Q: The target is the transcription antitermination protein NusB from Gammaproteobacteria.

Target sequence: MVVARRQARRCAVQAIYQWQLTGDEPRIIQEQFKTRDGYRGCDETYFRRLLDGVAEHAEALDTALAPHLDRPPAELDQVERAILRLTGFELLHCVDVPWRAAVNEAVELAKMFGASESHRYINTVLDALARLARPDELGPRRTPPARAAGPALDDAAPVATDTPDEDD

Starting nanobody sequence: QVQLVESGGGLVQAGGSLRLSCAASGFTFSIYIMAWYRQAPGKQRELVAAISPFDPPKYADFVKGRFTISRGNAKNTVYLQMNSLSVEDTAVYYCATRLFVGRSGSYEWWGQGTQVTVSS

Folding the sequences together gives this model.
């Protein structure tokens, strides 16, 4: 389940990127993606949920993200925009997905597909959005002077297992 | 349905030339990265050349200067012009495509391959 949803997110970020560049109908993209080598082991229902949800809510997602961005949503790199929209949809609409899992998976997507520092930017933006979208799940913000000595919540969502790409 | 169909392979004398073609369908060709890979018997598949819609072509060190990759977006076709062929170029040549340049982006669709055989 967790591995299958991780694969679904990898497919979805690419499908959202294609949708952003082409405007192809989501169902056409979904049918195309069924034949890709990287589709195996994908949670297909979750993949469709992510692509359909982002396509339906893109304007609202951009609006929710905008206060946390350093530039207008339209000026974002297209890979970063796809990751932010995907995880914004999870945070706002997928209550069955814990906020730490959503943000951690977004950081892993940024490491996999984004520029070398994109993951830091992605993490900052989505942490801020999560605090607004999931206030009951996060609890009160701790003051900065020291981390609590108690156990950190396990925020090790399963790490992306995709192999590092060879440099082409 | 995504399809990549290679053609243009065959037997050629050393020093000769071949032009490979890869006809693509079932996806939005103009935004995808197209690549040629090759695999000789007993060897690992290796990149020969890649062409992005956004960046200059990229070539493996061993083929730089002899081969030219190009794309015809109107025909949804990618080409590999191979000149000054040697017996070391004997391999099955595969067409492949992917959407992202990102470091973990594996090529997701592959053709069946076309045989290139260079005789001495």
């Amino acid at each position: 389940m967790v591995v299958a949803r991780r694969q679904a997110r990898r497919c979805a970020v690419q499908a959202i990127y294609q949708w952003q560049l082409t405007g192809d109908e989501p169902r056409i993209i979904q049918e195309q993606f069924k034949t890709r080598d990287g589709y195996r082991g994908c949670d297909e229902t979750y993949f469709r949920r992510l692509l359909d949800g982002v396509a339906e809510h893109a304007e609202a997602l951009d609006t929710a993200l905008a206060p946390h961005l350093d530039r207008p949503p339209a000026e974002l790199d297209q890979v970063e925009r796809a990751i932010l929209r995907l995880t914004g949809f999870e945070l706002l609409h997928c209550v069955d997905v814990p906020w730490r899992a959503a943000v951690n998976e977004a950081v892993e997507l940024a490491k996999m597909f984004g520029a070398s520092e994109s993951h830091r930017y992605i993490n900052t933006v989505l942490d801020a959005l999560a605090r607004l979208a999931r206030p009951d799940e996060l609890g009160p913000r701790r003051t900065p002077p020291a981390r609590a000595a108690g156990p950190a919540l396990d925020d090790a969502a399963p790490v992306a297992t995709d192999t590092p790409d060879e440099d082409d | 349905q995504v399809q990549l169909v290679e053609s243009g392979g065959g037997l050629v004398q050393a020093g000769g030339s071949l032009r490979l073609s890869c006809a693509a369908s079932g996806f939005t060709f103009s935004i995808y990265i197209m690549a040629w890979y090759r695999q000789a018997p007993g060897k690992q598949r290796e990149l020969v050349a890649a062409i992005s819609p956004f960046d200059p072509p990229k070539y493996a060190d061993f083929v730089k200067g002899r081969f030219t990759i190009s794309r015809g977006n109107a025909k949804n076709t990618v080409y590999l012009q191979m000149n000054s062929l040697s017996v070391e170029d004997t391999a099955v040549y595969y067409c492949a495509t992917r959407l992202f340049v990102g470091r973990s982006g594996s090529y997701e669709w592959w053709g069946q391959g076309t045989q290139v055989t260079v005789s001495s």

A: All structures and binding outcomes here are predictions from modeled complexes, not measurements.

Q: If S104V is made in the binder's CDR3 loop, would you call the result a stronger or weaker binder?

A: Neither; predicted binding is comparable, so the starting design remains the reference. The serine rests against target M112 and hydrogen bonds to its backbone through both side chain and main chain. Valine only grazes target M112 and F113, and some packing on target Q18 and Q32 also disappears. These contacts seem to be dispensable.

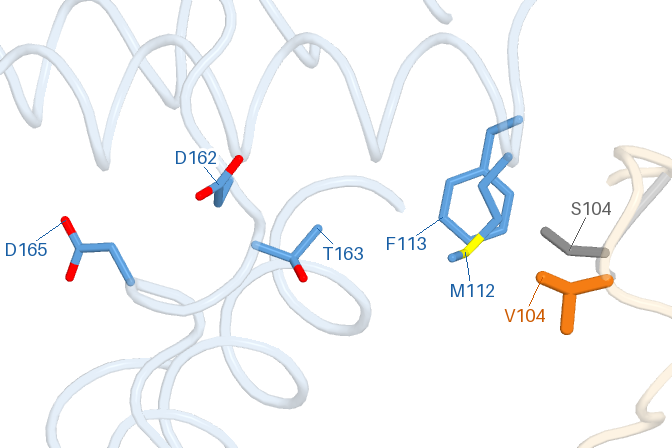
S104V is shown near target M112 and F113, with the old side chain gray, the new one orange and target residues blue. Dashes in these pictures mark polar contacts in a single prediction; the text follows the consensus of the predictions, so the two can differ.

Q: Is the T28I candidate, altered in CDR1, a poorer binder than the reference?

A: Yes, it is predicted to be poorer. Threonine lies against target T22 and hydrogen bonds to target D24. Isoleucine keeps the packing but has no hydroxyl for that bond, which is a likely reason. The binder also shifts, and its F100 loses packing against target Q14 and Y17 while its V101 picks up contacts nearby.

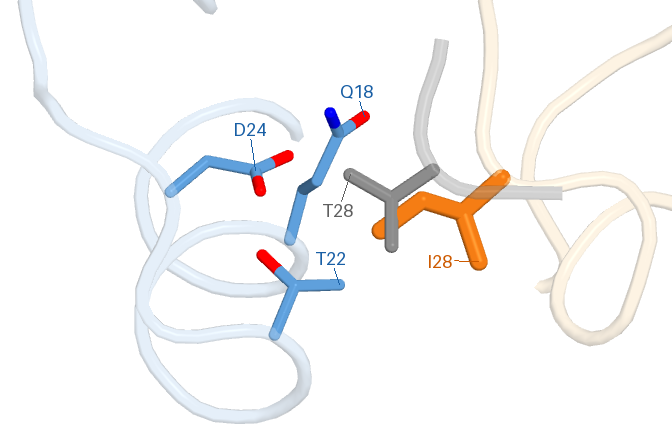
T28I is shown with target Q18, T22 and D24.

Q: Does Y107L, in CDR3, make the binder hold the target more tightly or more loosely?

A: More loosely, by prediction. The tyrosine only brushes target D37, yet with leucine the complex has no reliable modeled arrangement. So light a contact does not explain the loss; the ring may help support the loop's shape.

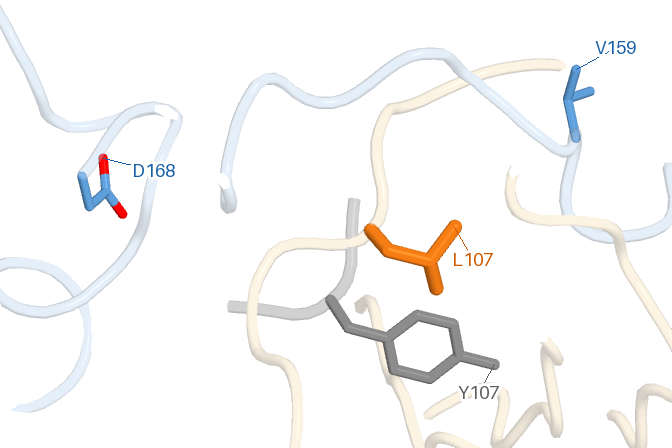
Y107L is shown with target V159 and D168.

Q: Say what Y32S, in CDR1, does to the interaction.

A: It is predicted to loosen the interaction greatly. The tyrosine hydrogen bonds to target Q18 and Q32 and also leans on Q18, whereas the serine candidate cannot be placed with confidence. Serine retains a hydroxyl, but is probably too short to carry it to those glutamines, and it has no ring for packing.

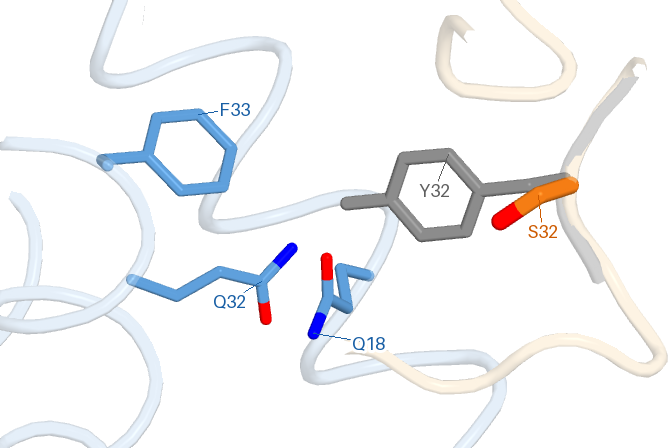
Y32S is laid onto the reference's pose beside target Q18, Q32 and F33.

Q: Does S104L, in CDR3, compromise binding relative to the reference?

A: No, its computed binding matches the reference, which keeps serine. Leucine preserves the main-chain hydrogen bond and the packing with target M112, giving up only the hydroxyl's bond. Together with the valine result, this suggests that the hydroxyl contributes little.

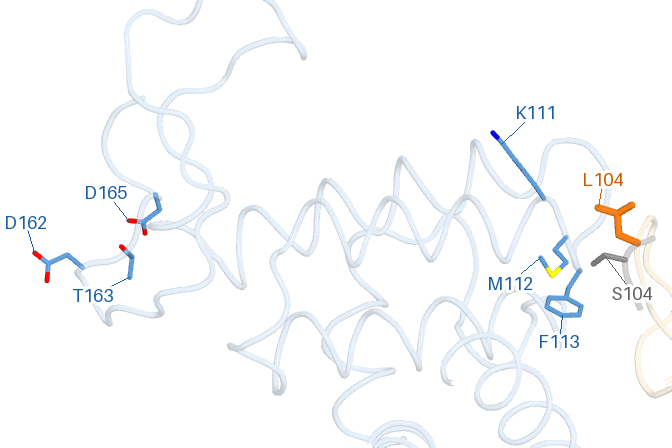
S104L is shown near target K111, M112 and F113.

Q: True or false: W109E, in CDR3, strengthens binding.

A: False; predicted binding becomes far weaker. The tryptophan spreads across target Q32, T35 and R36 and hydrogen bonds to both the side chain and backbone of T35. With glutamate, no dependable binding mode emerges. A negative charge might seem to suit the nearby arginine, but it apparently cannot stand in for the broad indole ring.

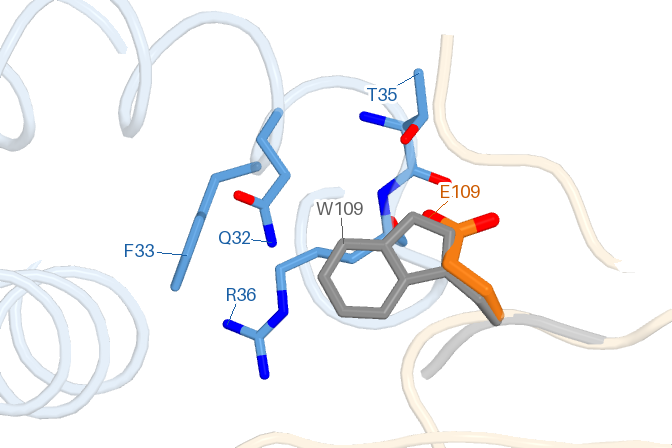
W109E is laid onto the reference's pose beside target Q32, F33, T35 and R36.

Q: With G26R in CDR1, would you expect a stronger or weaker binder?

A: Weaker, according to the prediction. The glycine makes only glancing contact with target Q32, and the arginine candidate's placement is uncertain, so the contacts offer no clear cause. Glycine allows backbone angles that other residues resist, and the start of this loop may need that freedom.

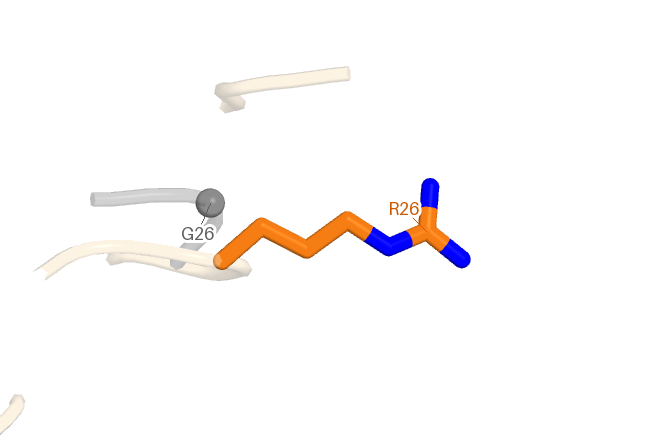
G26R is shown with no target residue close enough to be drawn.

Q: Is the G105K candidate, altered in CDR3, a poorer binder than the reference?

A: No, it is predicted to be equivalent, and it is not carried forward. Neither glycine nor lysine makes lasting contact with the target here. Elsewhere, binder V2 stops packing against target Q32, and binder Y32 and L99 against target Q18, at no evident cost.

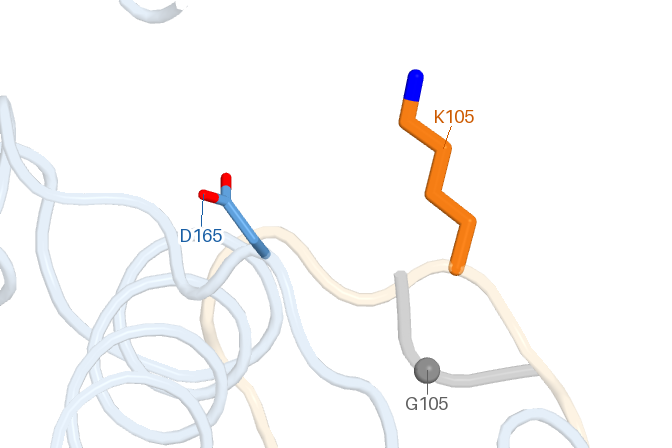
G105K is shown with target D165.

Q: Does the W109L candidate bind more tightly or more loosely than the reference?

A: Far more loosely, the prediction says. Tryptophan's hold on target Q32, T35 and R36 gives way to a complex with no trustworthy geometry. Leucine is hydrophobic, but it is smaller, lacks a flat face and has no side-chain hydrogen bond donor. Hydrophobicity alone appears insufficient at this CDR3 position.

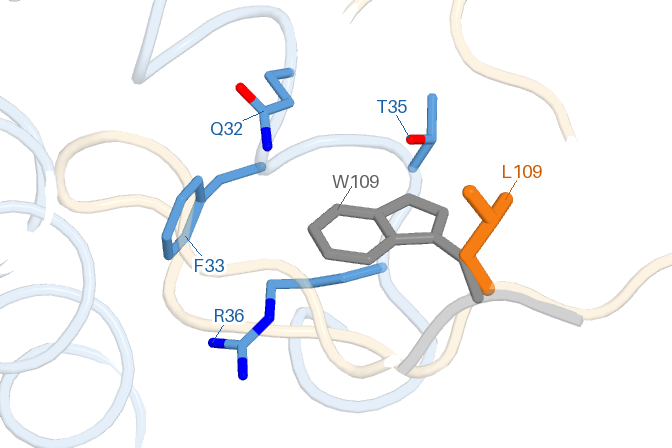
W109L is laid onto the reference's pose beside target Q32, F33, T35 and R36.

Q: What does Y32A do to the interaction?

A: It loosens the predicted interaction. A methyl group cannot reproduce tyrosine's hydrogen bonds to target Q18 and Q32, and the candidate finds no convincing position on the target. The loss is less severe than with serine, a difference the contacts do not explain.

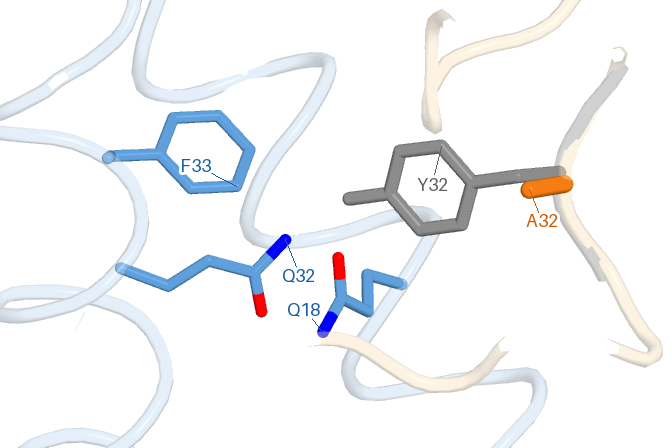
Y32A is laid onto the reference's pose beside target Q18, Q32 and F33.

Q: Does Y32R compromise binding?

A: Yes, it is predicted to compromise binding severely. Arginine is long and can donate hydrogen bonds, yet no reliable arrangement replaces tyrosine's contacts with target Q18 and Q32. Since serine, alanine and arginine all fall short, the likely requirement is a rigid aromatic ring with a well-placed polar tip.

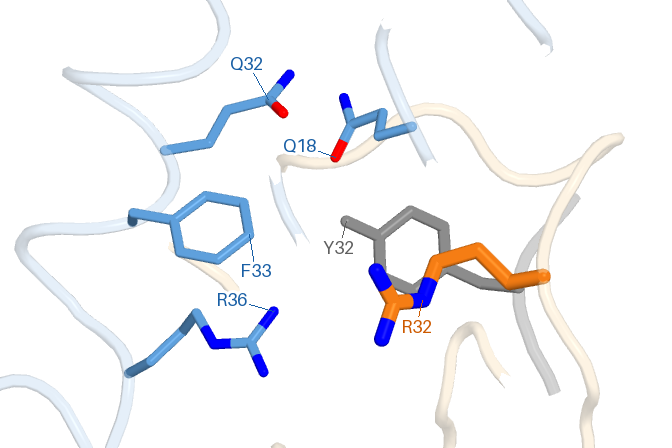
Y32R is shown with target Q18, Q32, F33 and R36.

Q: True or false: W109Q strengthens binding.

A: False; computed binding is much weaker. Glutamine has an NH donor, as tryptophan does for target T35, but lacks the ring that covers target Q32 through to R36, and how this candidate would dock is unclear. Charged, aliphatic and polar replacements all suffer badly, which points to the indole's combination of size, flatness and hydrogen bonding.

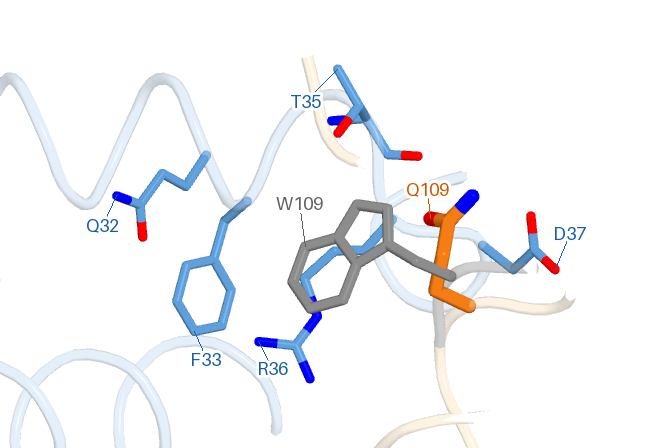
W109Q is shown with target Q32, F33, T35, R36 and D37.

Q: If F100M is made in CDR3, is the result a stronger or weaker binder?

A: Stronger, by prediction, and this candidate becomes the reference. Phenylalanine sits against target V13, Q14, Y17, V79 and F113, and methionine keeps all of these except V13. Its flexible, nonpolar chain may fit this largely hydrophobic patch more comfortably than a rigid ring does. Binder Y32 also gains a hydrogen bond to target R36 while losing its packing on target Q18, and binder V2 comes away from target Q32, so the benefit may not be purely local.

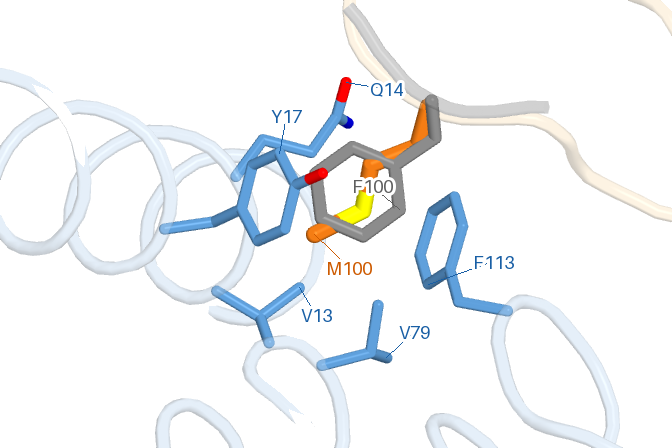
F100M is shown with target V13, Q14, Y17, V79 and F113.

Q: With G102F added in CDR3, is the candidate a poorer binder than this reference?

A: Yes, it is expected to be poorer. Glycine lightly touches target M112 and F113. Phenylalanine does settle against F113, but the binder moves and its R103 loses a main-chain hydrogen bond to target M112. The added bulk seems to disturb the loop more than the new contact repays.

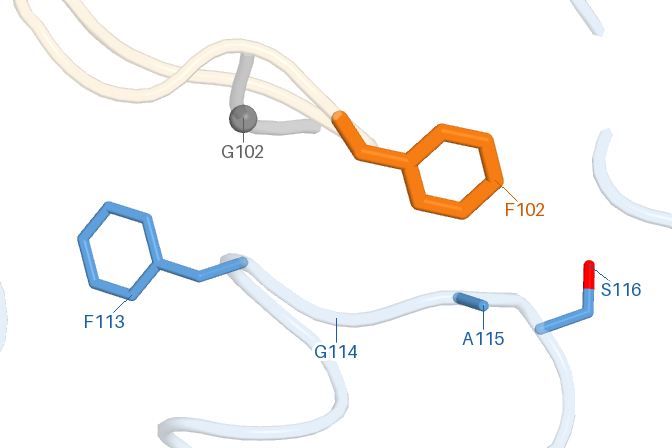
G102F is shown near target F113, G114, A115 and S116, with the earlier binder laid onto the new pose.

Q: Does E108D, also in CDR3, make binding tighter or looser?

A: Tighter in the prediction, so the reference now carries F100M/E108D. Like glutamate, aspartate lies against target R36, forms a salt bridge with it and makes a main-chain hydrogen bond with target D37. The bond to the backbone of target G38 is lost, as is one from binder R103 to the backbone of target G114. No new contact accounts for the gain. Perhaps the shorter side chain gives up less freedom in forming the same salt bridge.

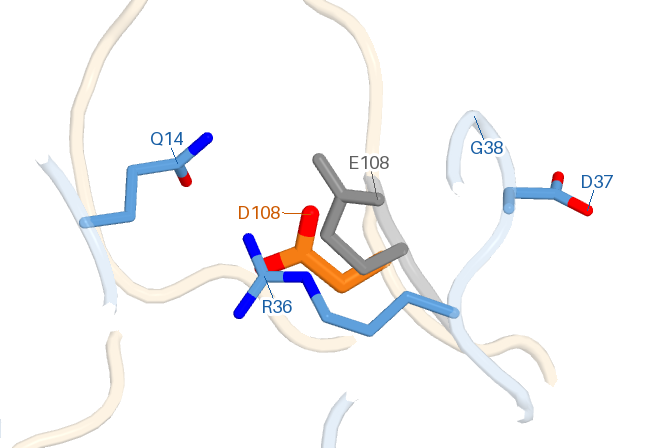
E108D is shown with target Q14, R36, D37 and G38.

Q: Say what R103N, in CDR3, does to the interaction.

A: Nothing notable; the predicted interaction holds, and the reference keeps arginine. Arginine rests on target K111 and M112 and shares a main-chain hydrogen bond with M112. Asparagine retains only the M112 packing, so neither the charge nor that bond looks essential. This also suggests that losing the same bond is not the whole explanation for G102F.

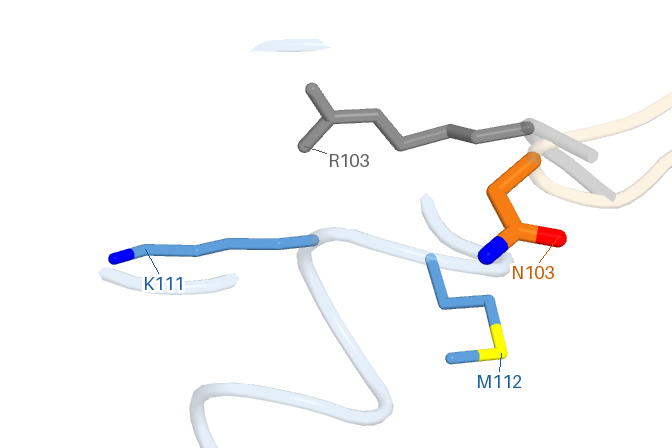
R103N is shown with target K111 and M112.

Q: Does M100V compromise binding relative to the reference?

A: Yes, modeled binding suffers, and methionine stays. Methionine reaches target Q14, Y17, V79 and F113, while valine only skims Y17. The binder repositions, gaining some contacts through its Y32 and V101 but losing others, including the bond from its W109 to the backbone of target T35. A short, branched side chain probably cannot fill the patch that both methionine and phenylalanine reach.

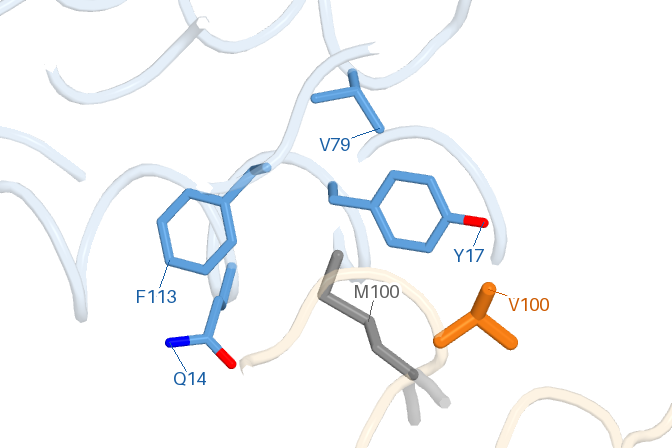
M100V is shown with target Q14, Y17, V79 and F113.

Q: True or false: F54S, in CDR2, strengthens binding.

A: True, predicted binding improves, and this candidate becomes the reference. Phenylalanine has only marginal contact with target Y17 and L21, and serine has no persistent contact at all, so the contacts do not explain the gain. One possibility is that a small polar residue suits the edge of the interface better than a large ring with little to pack against.

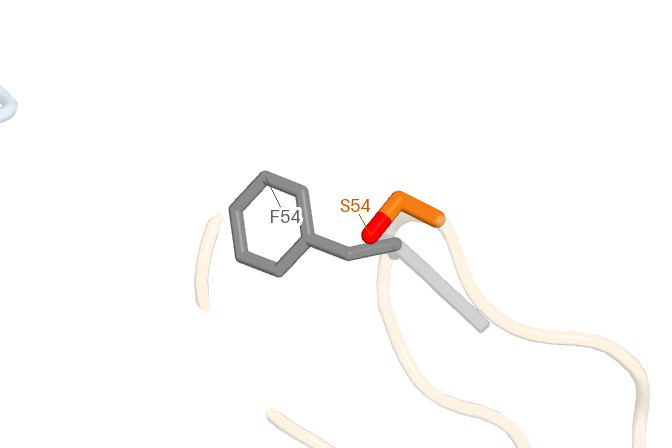
F54S is shown with the earlier binder laid onto the new pose and no target residue close enough to be drawn.

Q: Which design is best overall?

A: The F100M/E108D/F54S design, which is predicted to bind far better than the start and has a confidently modeled interface.

Its sequence is: QVQLVESGGGLVQAGGSLRLSCAASGFTFSIYIMAWYRQAPGKQRELVAAISPSDPPKYADFVKGRFTISRGNAKNTVYLQMNSLSVEDTAVYYCATRLMVGRSGSYDWWGQGTQVTVSS

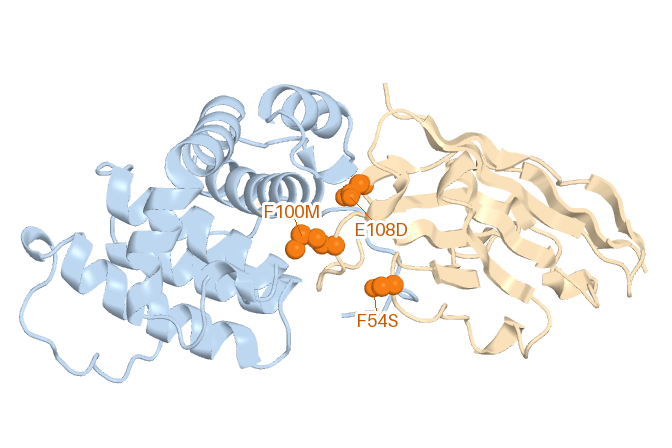
The whole final complex is shown with the target pale blue, the binder pale orange and the F100M/E108D/F54S side chains as orange spheres.

Q: What does this target want from a binder?

A: The predictions favor aromatic anchors that also hydrogen bond: binder W109 against target T35 and R36, and binder Y32 reaching target Q18. At binder position 100 they favor a long, flexible, nonpolar side chain for the patch formed by target Q14, Y17, V79 and F113, with methionine ahead of both phenylalanine and valine. Binder L99 and I31 add packing along the target helix from Q14 to T22, though neither is varied here.

Among polar contacts, the predictions favor threonine at binder position 28 for its bond to target D24, and aspartate over glutamate at binder position 108 for the salt bridge to target R36. Serine is preferred to phenylalanine at binder position 54. Binder positions 103 to 105 tolerate the replacements tried, even though R103 contacts target M112 and forms a salt bridge with target D168 in the final model.

The predictions argue against removing either aromatic anchor, shortening binder position 100 to valine, putting bulky residues in place of binder G26 or G102, or exchanging binder Y107 for leucine. Those glycines and Y107 hardly meet the target, so a light contact does not mean a position is free to change.